# Designing a nanobody against a COQ10 START domain protein

The target was the Coenzyme Q-binding protein COQ10 START domain-containing protein from Alphaproteobacteria.

Target sequence: MIDINYKKNLNYSPINIYEIVSDIDFYSQFIPGCTSSEIISRKGNEVEAILGLKYLVMSGDFKSRVTLDSKKLTIISEGIEGPFNSILTKWSFDEADNGVLVNVNISLDLKNKIFEKILKRNIKKIISQVVTSFEERADILY

Starting nanobody (binder), numbered sequentially along the chain: QVQLQESGGGLVQAGGSLRLSCAASGSITRLDIAGWYRQAPGKQREFVAISFEDDTSYAGSVKGRFTISRDNAKNTVYLQMNSLEPEDTAVYYCNVQQDDVDYWGQGTQVTVSA

Structure prediction before any mutation:
Amino acid sequence: MIDINYKKNLNYSPINIYEIVSDIDFYSQFIPGCTSSEIISRKGNEVEAILGLKYLVMSGDFKSRVTLDSKKLTIISEGIEGPFNSILTKWSFDEADNGVLVNVNISLDLKNKIFEKILKRNIKKIISQVVTSFEERADILY
Amino acid sequence: QVQLQESGGGLVQAGGSLRLSCAASGSITRLDIAGWYRQAPGKQREFVAISFEDDTSYAGSVKGRFTISRDNAKNTVYLQMNSLEPEDTAVYYCNVQQDDVDYWGQGTQVTVSA
């Protein structure tokens, strides 16, 4: 069981970062370890997405139900199918003095406990790299 | 530079056994996370076995037939393969992770004939 909270201030408006993080189809173009990304269905503010993810020698396909709230600027992803017993990711984007406070909460329980143990040792670094990739994407778009 | 060297591959009849060895050297000063992977022609590389601290895990297709072990004093990881089947035919790769760096061996061919 991994349960982690991560926060970082970025010098972009909350809506700008929300839009980048919500644009799931493009993850494989710039997110380290994301080998494929696809929205397979969309109904209102809910999407189902499949991500191919690789970390070191661990890889797998992760199917998730993602709820996008453009009014509250929150993104909630719940794992449906993949190499996990459960996975829940919550993003929020709060106004800060010169930009946005990005909040990420991740709860995950992997089927393979050795891979979970390895991931737990590195999860803060991985999340930091992912958030940096979103910041770098913002540098290109804005 | 080669820092992982596999050995012990070869040709064996179905039902036979092989023991693979992987000696780490150079920048790999300890076996932190160690594992075995394999790739059959035309297929993607797949997980076989992993060892981390006192824990081991196996792919379902090899569980009960294959055993990963390590000798930290010799900086060597092993894969004992018993009850081999033709479907086990592949190039077997050793993998060690140390300090977030992934090291791969060159691979050793295992061929299991019917």

All structures and binding outcomes here were computed, not measured.

## Round 1

Phe52→Asp: predicted binding improved over the starting design. In the binder's CDR2, Phe52 had rested against target Ile114, Lys117, Ile118 and Arg121. Aspartate kept the Ile114 contact and formed a salt bridge with Lys117. Charge pairing apparently outweighed the lost packing and the loss of binder Asp32's bridge to target Arg121. The variant became the parent, the best design so far.

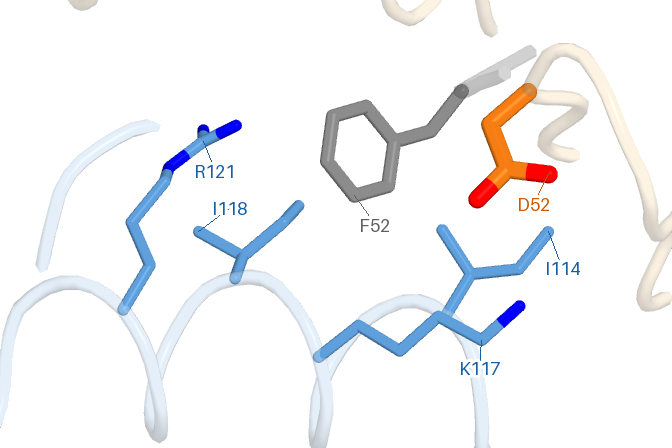
Phe52→Asp, with the old side chain gray, the new one orange, and target Ile114, Lys117, Ile118 and Arg121 blue. The close-ups each come from a single predicted structure, whose polar contacts are dashed; the discussion ignores those that don't recur across predictions.

## Round 2

Given Ile50→Leu, the variant was expected to fall far short of the parent in binding. In CDR2, Ile50 had nestled against target Ile114 and Phe115, whereas the variant could not be docked reliably. Leucine is similarly hydrophobic but branches farther from the backbone, so shape probably mattered. Ile50 stayed.

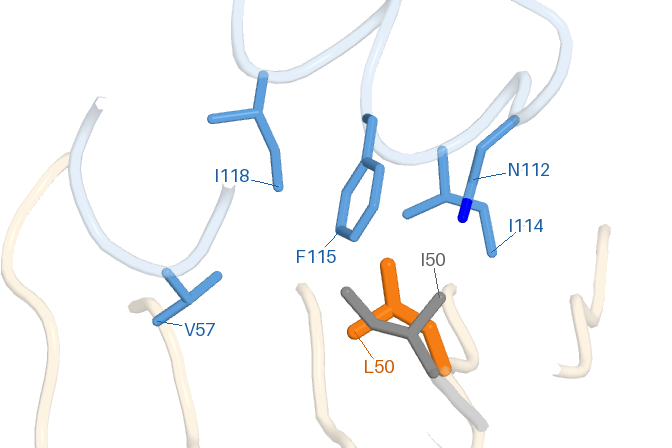
Ile50→Leu with target Val57, Asn112, Ile114, Phe115 and Ile118.

## Round 3

According to the prediction, Asp54→Glu made the binder no better or worse at holding the target. This CDR2 aspartate had only grazed target Lys117, and the longer glutamate reached it to form a salt bridge. With binder Glu53, Asp52 and Asp55 nearby, another partner perhaps added little. The parent was retained.

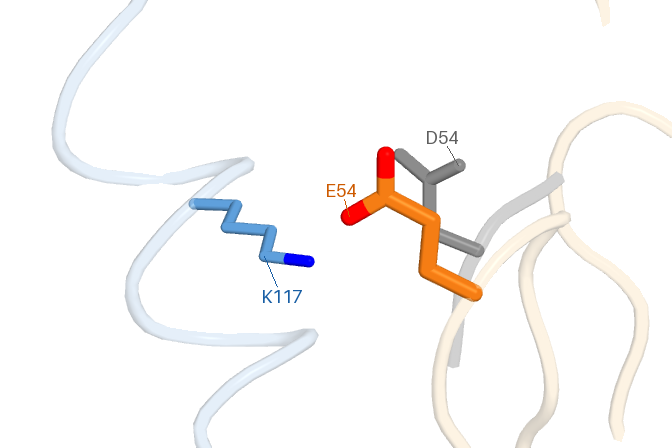
Asp54→Glu with target Lys117.

## Round 4

Ser51→Asp/Asp52→Leu/Asp54→Arg: predicted binding deteriorated sharply, and no trustworthy complex emerged. In the parent's CDR2, Ser51 had skimmed target Ile114, Asp52 had paired with Lys117, and Asp54 had lain close to that lysine. Removing the bridge while bringing in a positive charge was plausibly unfavorable, though no single replacement could be blamed. All were discarded.

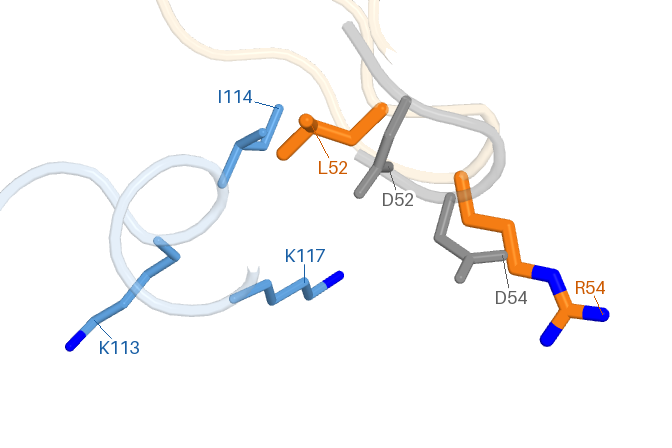
Asp52→Leu and Asp54→Arg laid onto the parent's pose, with target Lys113, Ile114 and Lys117.

## Round 5

With Asp55→Tyr/Thr56→Trp/Gln97→Phe, the variant was expected to bind far less well than the parent. Binder Asp55 had contacted target Ile114 and bridged to Lys117, while Thr56 and CDR3's Gln97 had made only glancing contacts. The variant's placement was uncertain, perhaps because the aromatic rings crowded the interface. The parent stood.

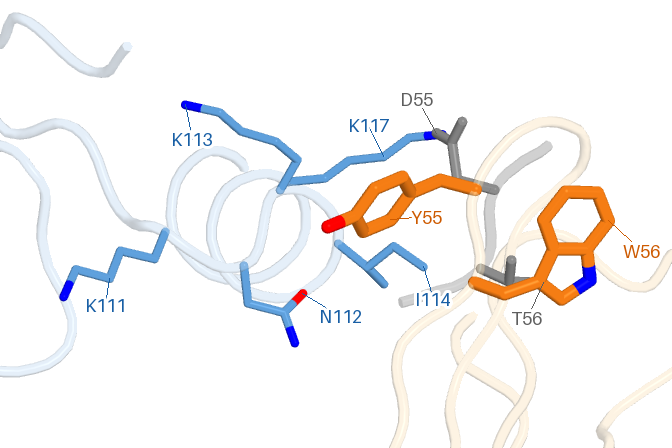
Asp55→Tyr and Thr56→Trp with target Lys111, Asn112, Lys113, Ile114 and Lys117.

## Round 6

The prediction was that Gln97→Leu made the binder better at holding the target. Glutamine had brushed target Leu56, Val57, Ile118 and Arg121. Leucine settled against Leu56 and Ile118, suggesting that this patch suited a nonpolar side chain. Binder Asp32 also regained its bridge to target Arg121, and binder Asp100 hydrogen-bonded to target Asn122. Leu97 was carried forward.

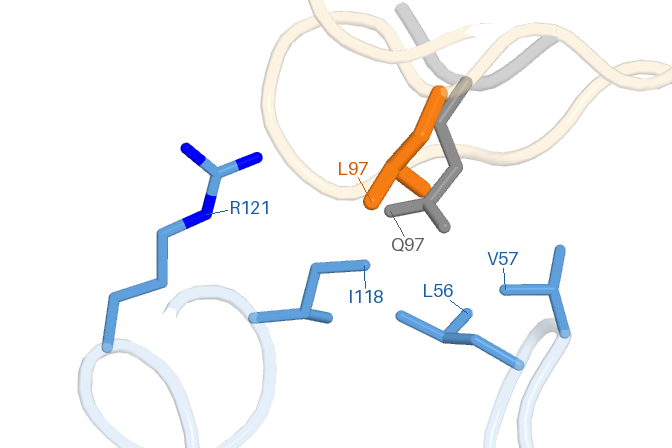
Gln97→Leu with target Leu56, Val57, Ile118 and Arg121.

## Round 7

Asp52→Gly/Ser57→Arg/Asp100→Glu: computed binding dropped far below the parent's. The replaced residues had supplied a salt bridge to target Lys117 and hydrogen bonds to Asn112 and Asn122, respectively. No dependable pose was found. Losing an acid and adding arginine beside a lysine-rich stretch may have contributed, and the set was dropped.

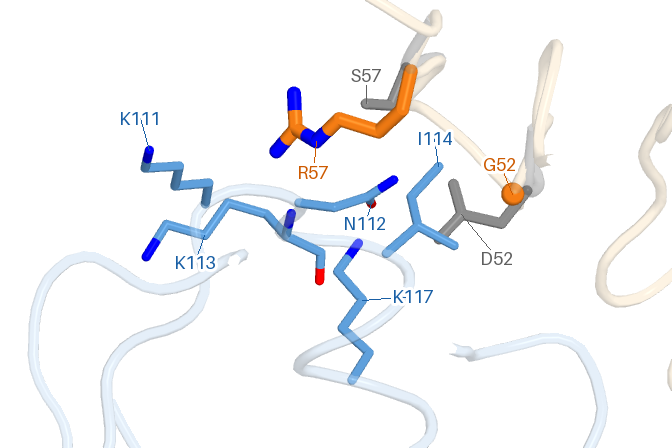
Ser57→Arg and Asp52→Gly laid onto the parent's pose, with target Lys111, Asn112, Lys113, Ile114 and Lys117.

## Round 8

Given Ile33→Gly/Ser57→Gln/Leu97→Val, the variant was expected to trail the parent badly. In CDR1, glycine all but lost Ile33's contact with target Ile118, while Val97 kept Ile118 but missed Leu56. Gln57 leaned on target Asn112 and Ile114 without serine's hydrogen bond, and binder Asp100's bond to target Asn122 vanished. Thinner hydrophobic packing was a likely contributor. Nothing was kept.

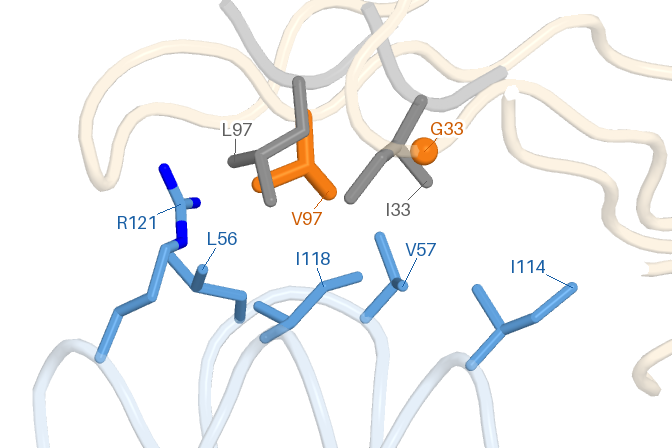
Leu97→Val and Ile33→Gly with target Leu56, Val57, Ile114, Ile118 and Arg121.

## Round 9

According to the prediction, Ser57→Asn improved the binder's hold on the target. Serine, in CDR2, had hydrogen-bonded to target Asn112, and asparagine kept that bond while also packing against the residue. The closer fit seemingly outweighed the loss of binder Asp55's salt bridge to target Lys117. This variant became the parent.

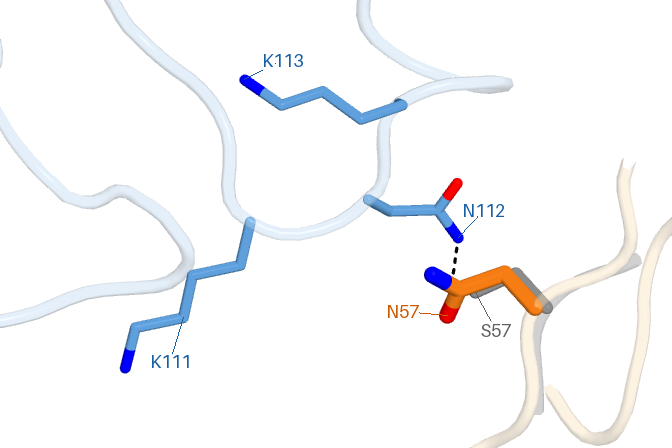
Ser57→Asn with target Lys111, Asn112 and Lys113.

## Round 10

Ile50→Gln: modelled binding deteriorated greatly. Glutamine still met target Ile114 and Phe115 and added a hydrogen bond to Asn112, while binder Asp55 recovered its bridge. However, binder Phe47 lost target Phe115, and binder Asp32 lost target Arg121. Together with the leucine result, this suggested a site needing isoleucine's shape as well as its hydrophobicity. Ile50 remained.

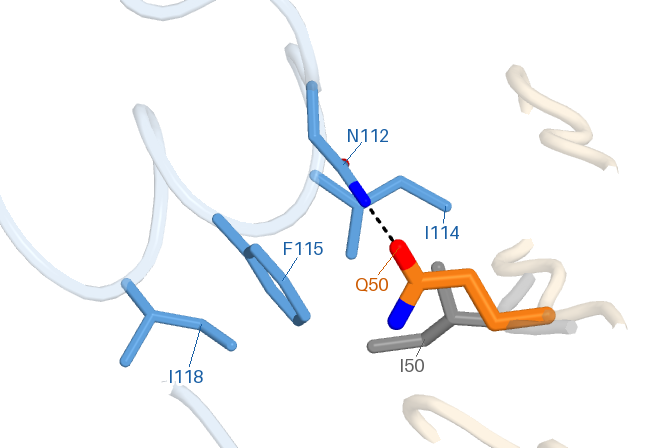
Ile50→Gln with target Asn112, Ile114, Phe115 and Ile118.

## Round 11

Carrying Asp52→Tyr/Asn57→Ser/Asp102→Glu, the variant was expected to fall well short of the parent. Tyr52 lay against target Ile114 and Lys117 without a salt bridge, and Ser57 kept its bond to Asn112 but shifted its packing to Ile114. In CDR3, Glu102 turned faint contacts with target Leu56 and Val57 into packing and bonded to Val57's backbone. That gain evidently could not offset giving up Asp52 and Asn57, so the parent was kept.

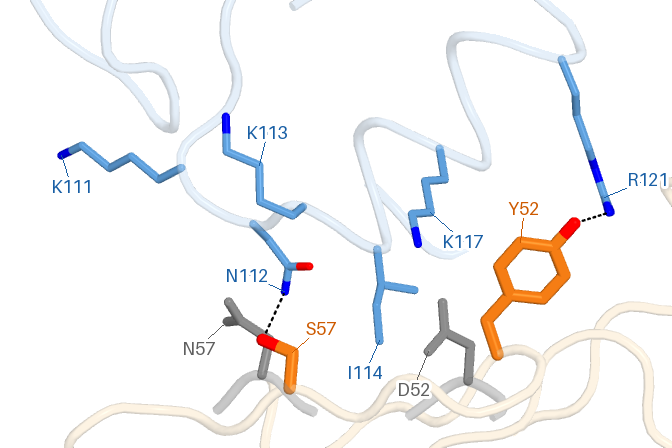
Asn57→Ser and Asp52→Tyr with target Lys111, Asn112, Lys113, Ile114, Lys117 and Arg121.

## Round 12

By the prediction, Asp52→Phe/Asn57→Ser/Asp100→Gly left the binder much worse at holding the target. Positions 52 and 57 reverted to their starting residues, giving up Asp52's bridge to target Lys117 and Asn57's packing with Asn112. Glycine also removed Asp100's links to target Arg121 and Asn122. As in the previous round, binder Ile33 lost target Ile114, and Asp55's returning bridge apparently did not compensate. The variant was set aside.

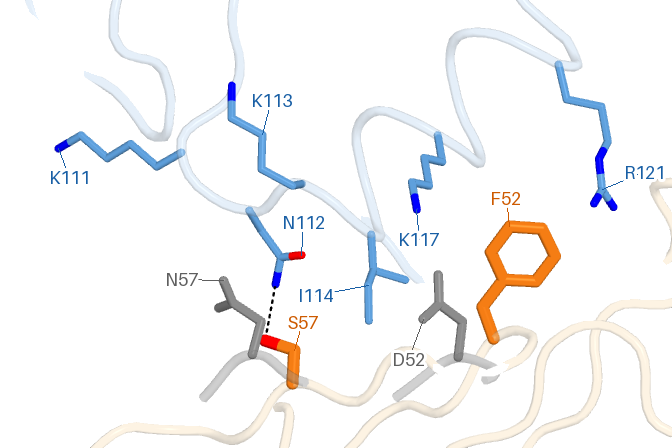
Asn57→Ser and Asp52→Phe with target Lys111, Asn112, Lys113, Ile114, Lys117 and Arg121.

## Round 13

Ile33→Met/Asp55→Trp/Leu97→Phe: predicted binding fell steeply. In the parent, all of these binder residues had touched target Ile114, Ile118 or both. The variant had no reliable docking position, possibly because longer or bulkier side chains overfilled the space along that helix. The parent was unchanged.

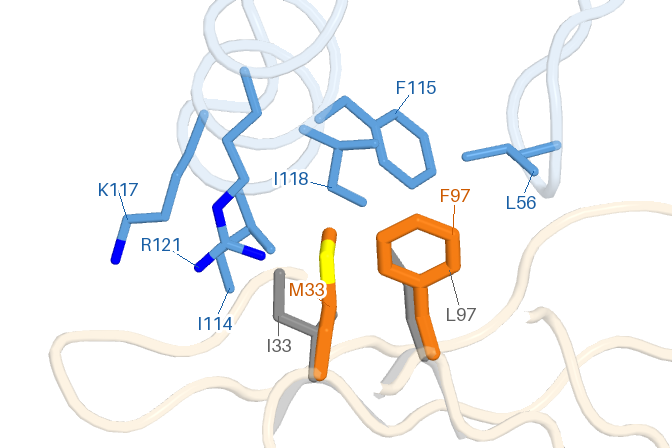
Ile33→Met and Leu97→Phe laid onto the parent's pose, with target Leu56, Ile114, Phe115, Lys117, Ile118 and Arg121.

## Round 14

Given Thr29→Ser/Arg30→Ser/Asp102→Pro, the variant was expected to surpass the parent in binding. CDR1 positions 29 and 30 had no lasting target contact before or after. Pro102 sat against target Leu56, which aspartate had only skimmed. Binder Tyr37 gained a hydrogen bond to target Val57's backbone, while binder Asn95 lost contact with that valine. Proline may have fitted this nonpolar loop and stiffened CDR3, but its effect was not isolated. All three replacements were carried forward.

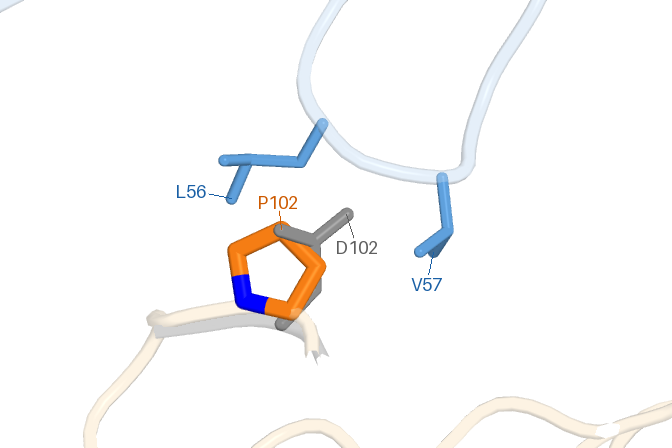
Asp102→Pro with target Leu56 and Val57.

## Round 15

According to the prediction, Asp52→Tyr/Asn57→Gly/Leu97→Glu greatly weakened the binder's hold. The parent's residues had engaged target Lys117, Asn112 and Ile118, respectively, and the variant yielded no credible complex. It probably suffered from losing polar partners while putting a charge beside hydrophobic Ile118. None of these replacements was adopted.

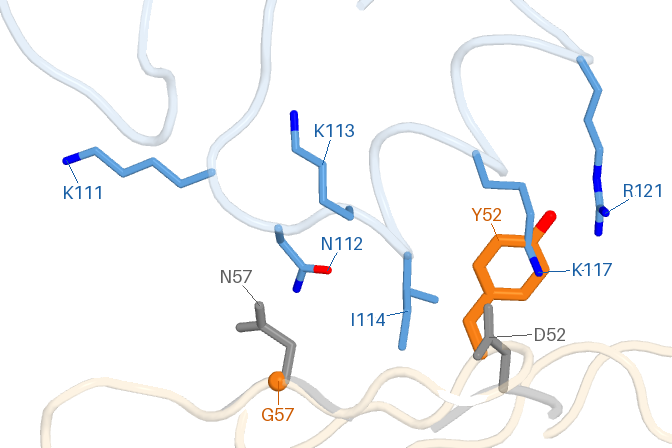
Asp52→Tyr and Asn57→Gly laid onto the parent's pose, with target Lys111, Asn112, Lys113, Ile114, Lys117 and Arg121.

## Round 16

Pro102→Leu: predicted binding deteriorated markedly. Proline had rested against target Leu56, whereas the leucine variant could not be placed with confidence. Hydrophobicity alone thus seemed insufficient, and proline's compact ring or backbone restraint may have mattered. Pro102 stayed.

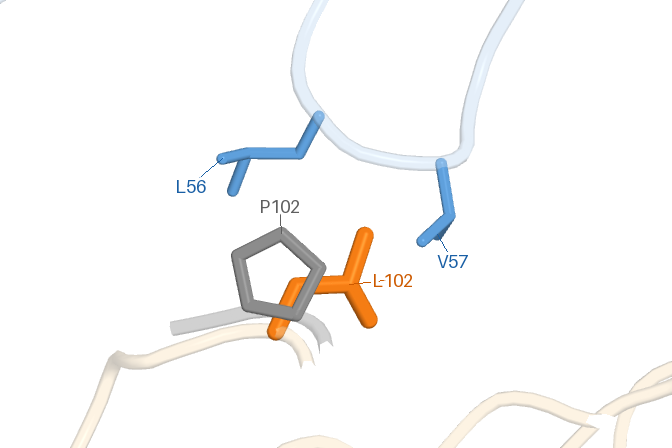
Pro102→Leu laid onto the parent's pose, with target Leu56 and Val57.

## The resulting design

The best design came from round 14 and carried Thr29→Ser/Arg30→Ser/Phe52→Asp/Ser57→Asn/Gln97→Leu/Asp102→Pro. It was predicted to bind far better than the start, with a confidently modelled interface.

Final sequence: QVQLQESGGGLVQAGGSLRLSCAASGSISSLDIAGWYRQAPGKQREFVAISDEDDTNYAGSVKGRFTISRDNAKNTVYLQMNSLEPEDTAVYYCNVLQDDVPYWGQGTQVTVSA

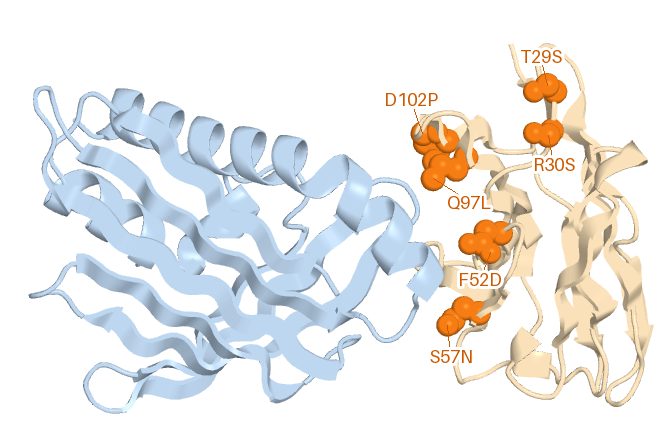
The whole final complex, with the target pale blue, the binder pale orange, and side chains that differ from the start as orange spheres.

## What the target wants from a binder

The predictions favored closely fitted hydrophobic side chains along the target's helix: binder Ile33, Phe47, Ile50 and Leu97 covered target Ile114, Phe115 and Ile118. At the target's Leu56–Val57 loop, they favored binder Pro102 over leucine, alongside framework Tyr37 and Trp104.

Around this core, the favored partners were polar. Binder Asp52 paired with target Lys117, binder Asp32 and Asp100 with target Arg121, and binder Asn57 with target Asn112. Asp100 also bonded to target Asn122.

The clearest changes to avoid were leucine or glutamine at binder position 50 and leucine at 102, each tested alone. Added aromatics, arginine in CDR2 and glycine at contact positions were also disfavored, though only in combinations. An extra salt bridge or hydrogen bond did not by itself ensure better predicted binding.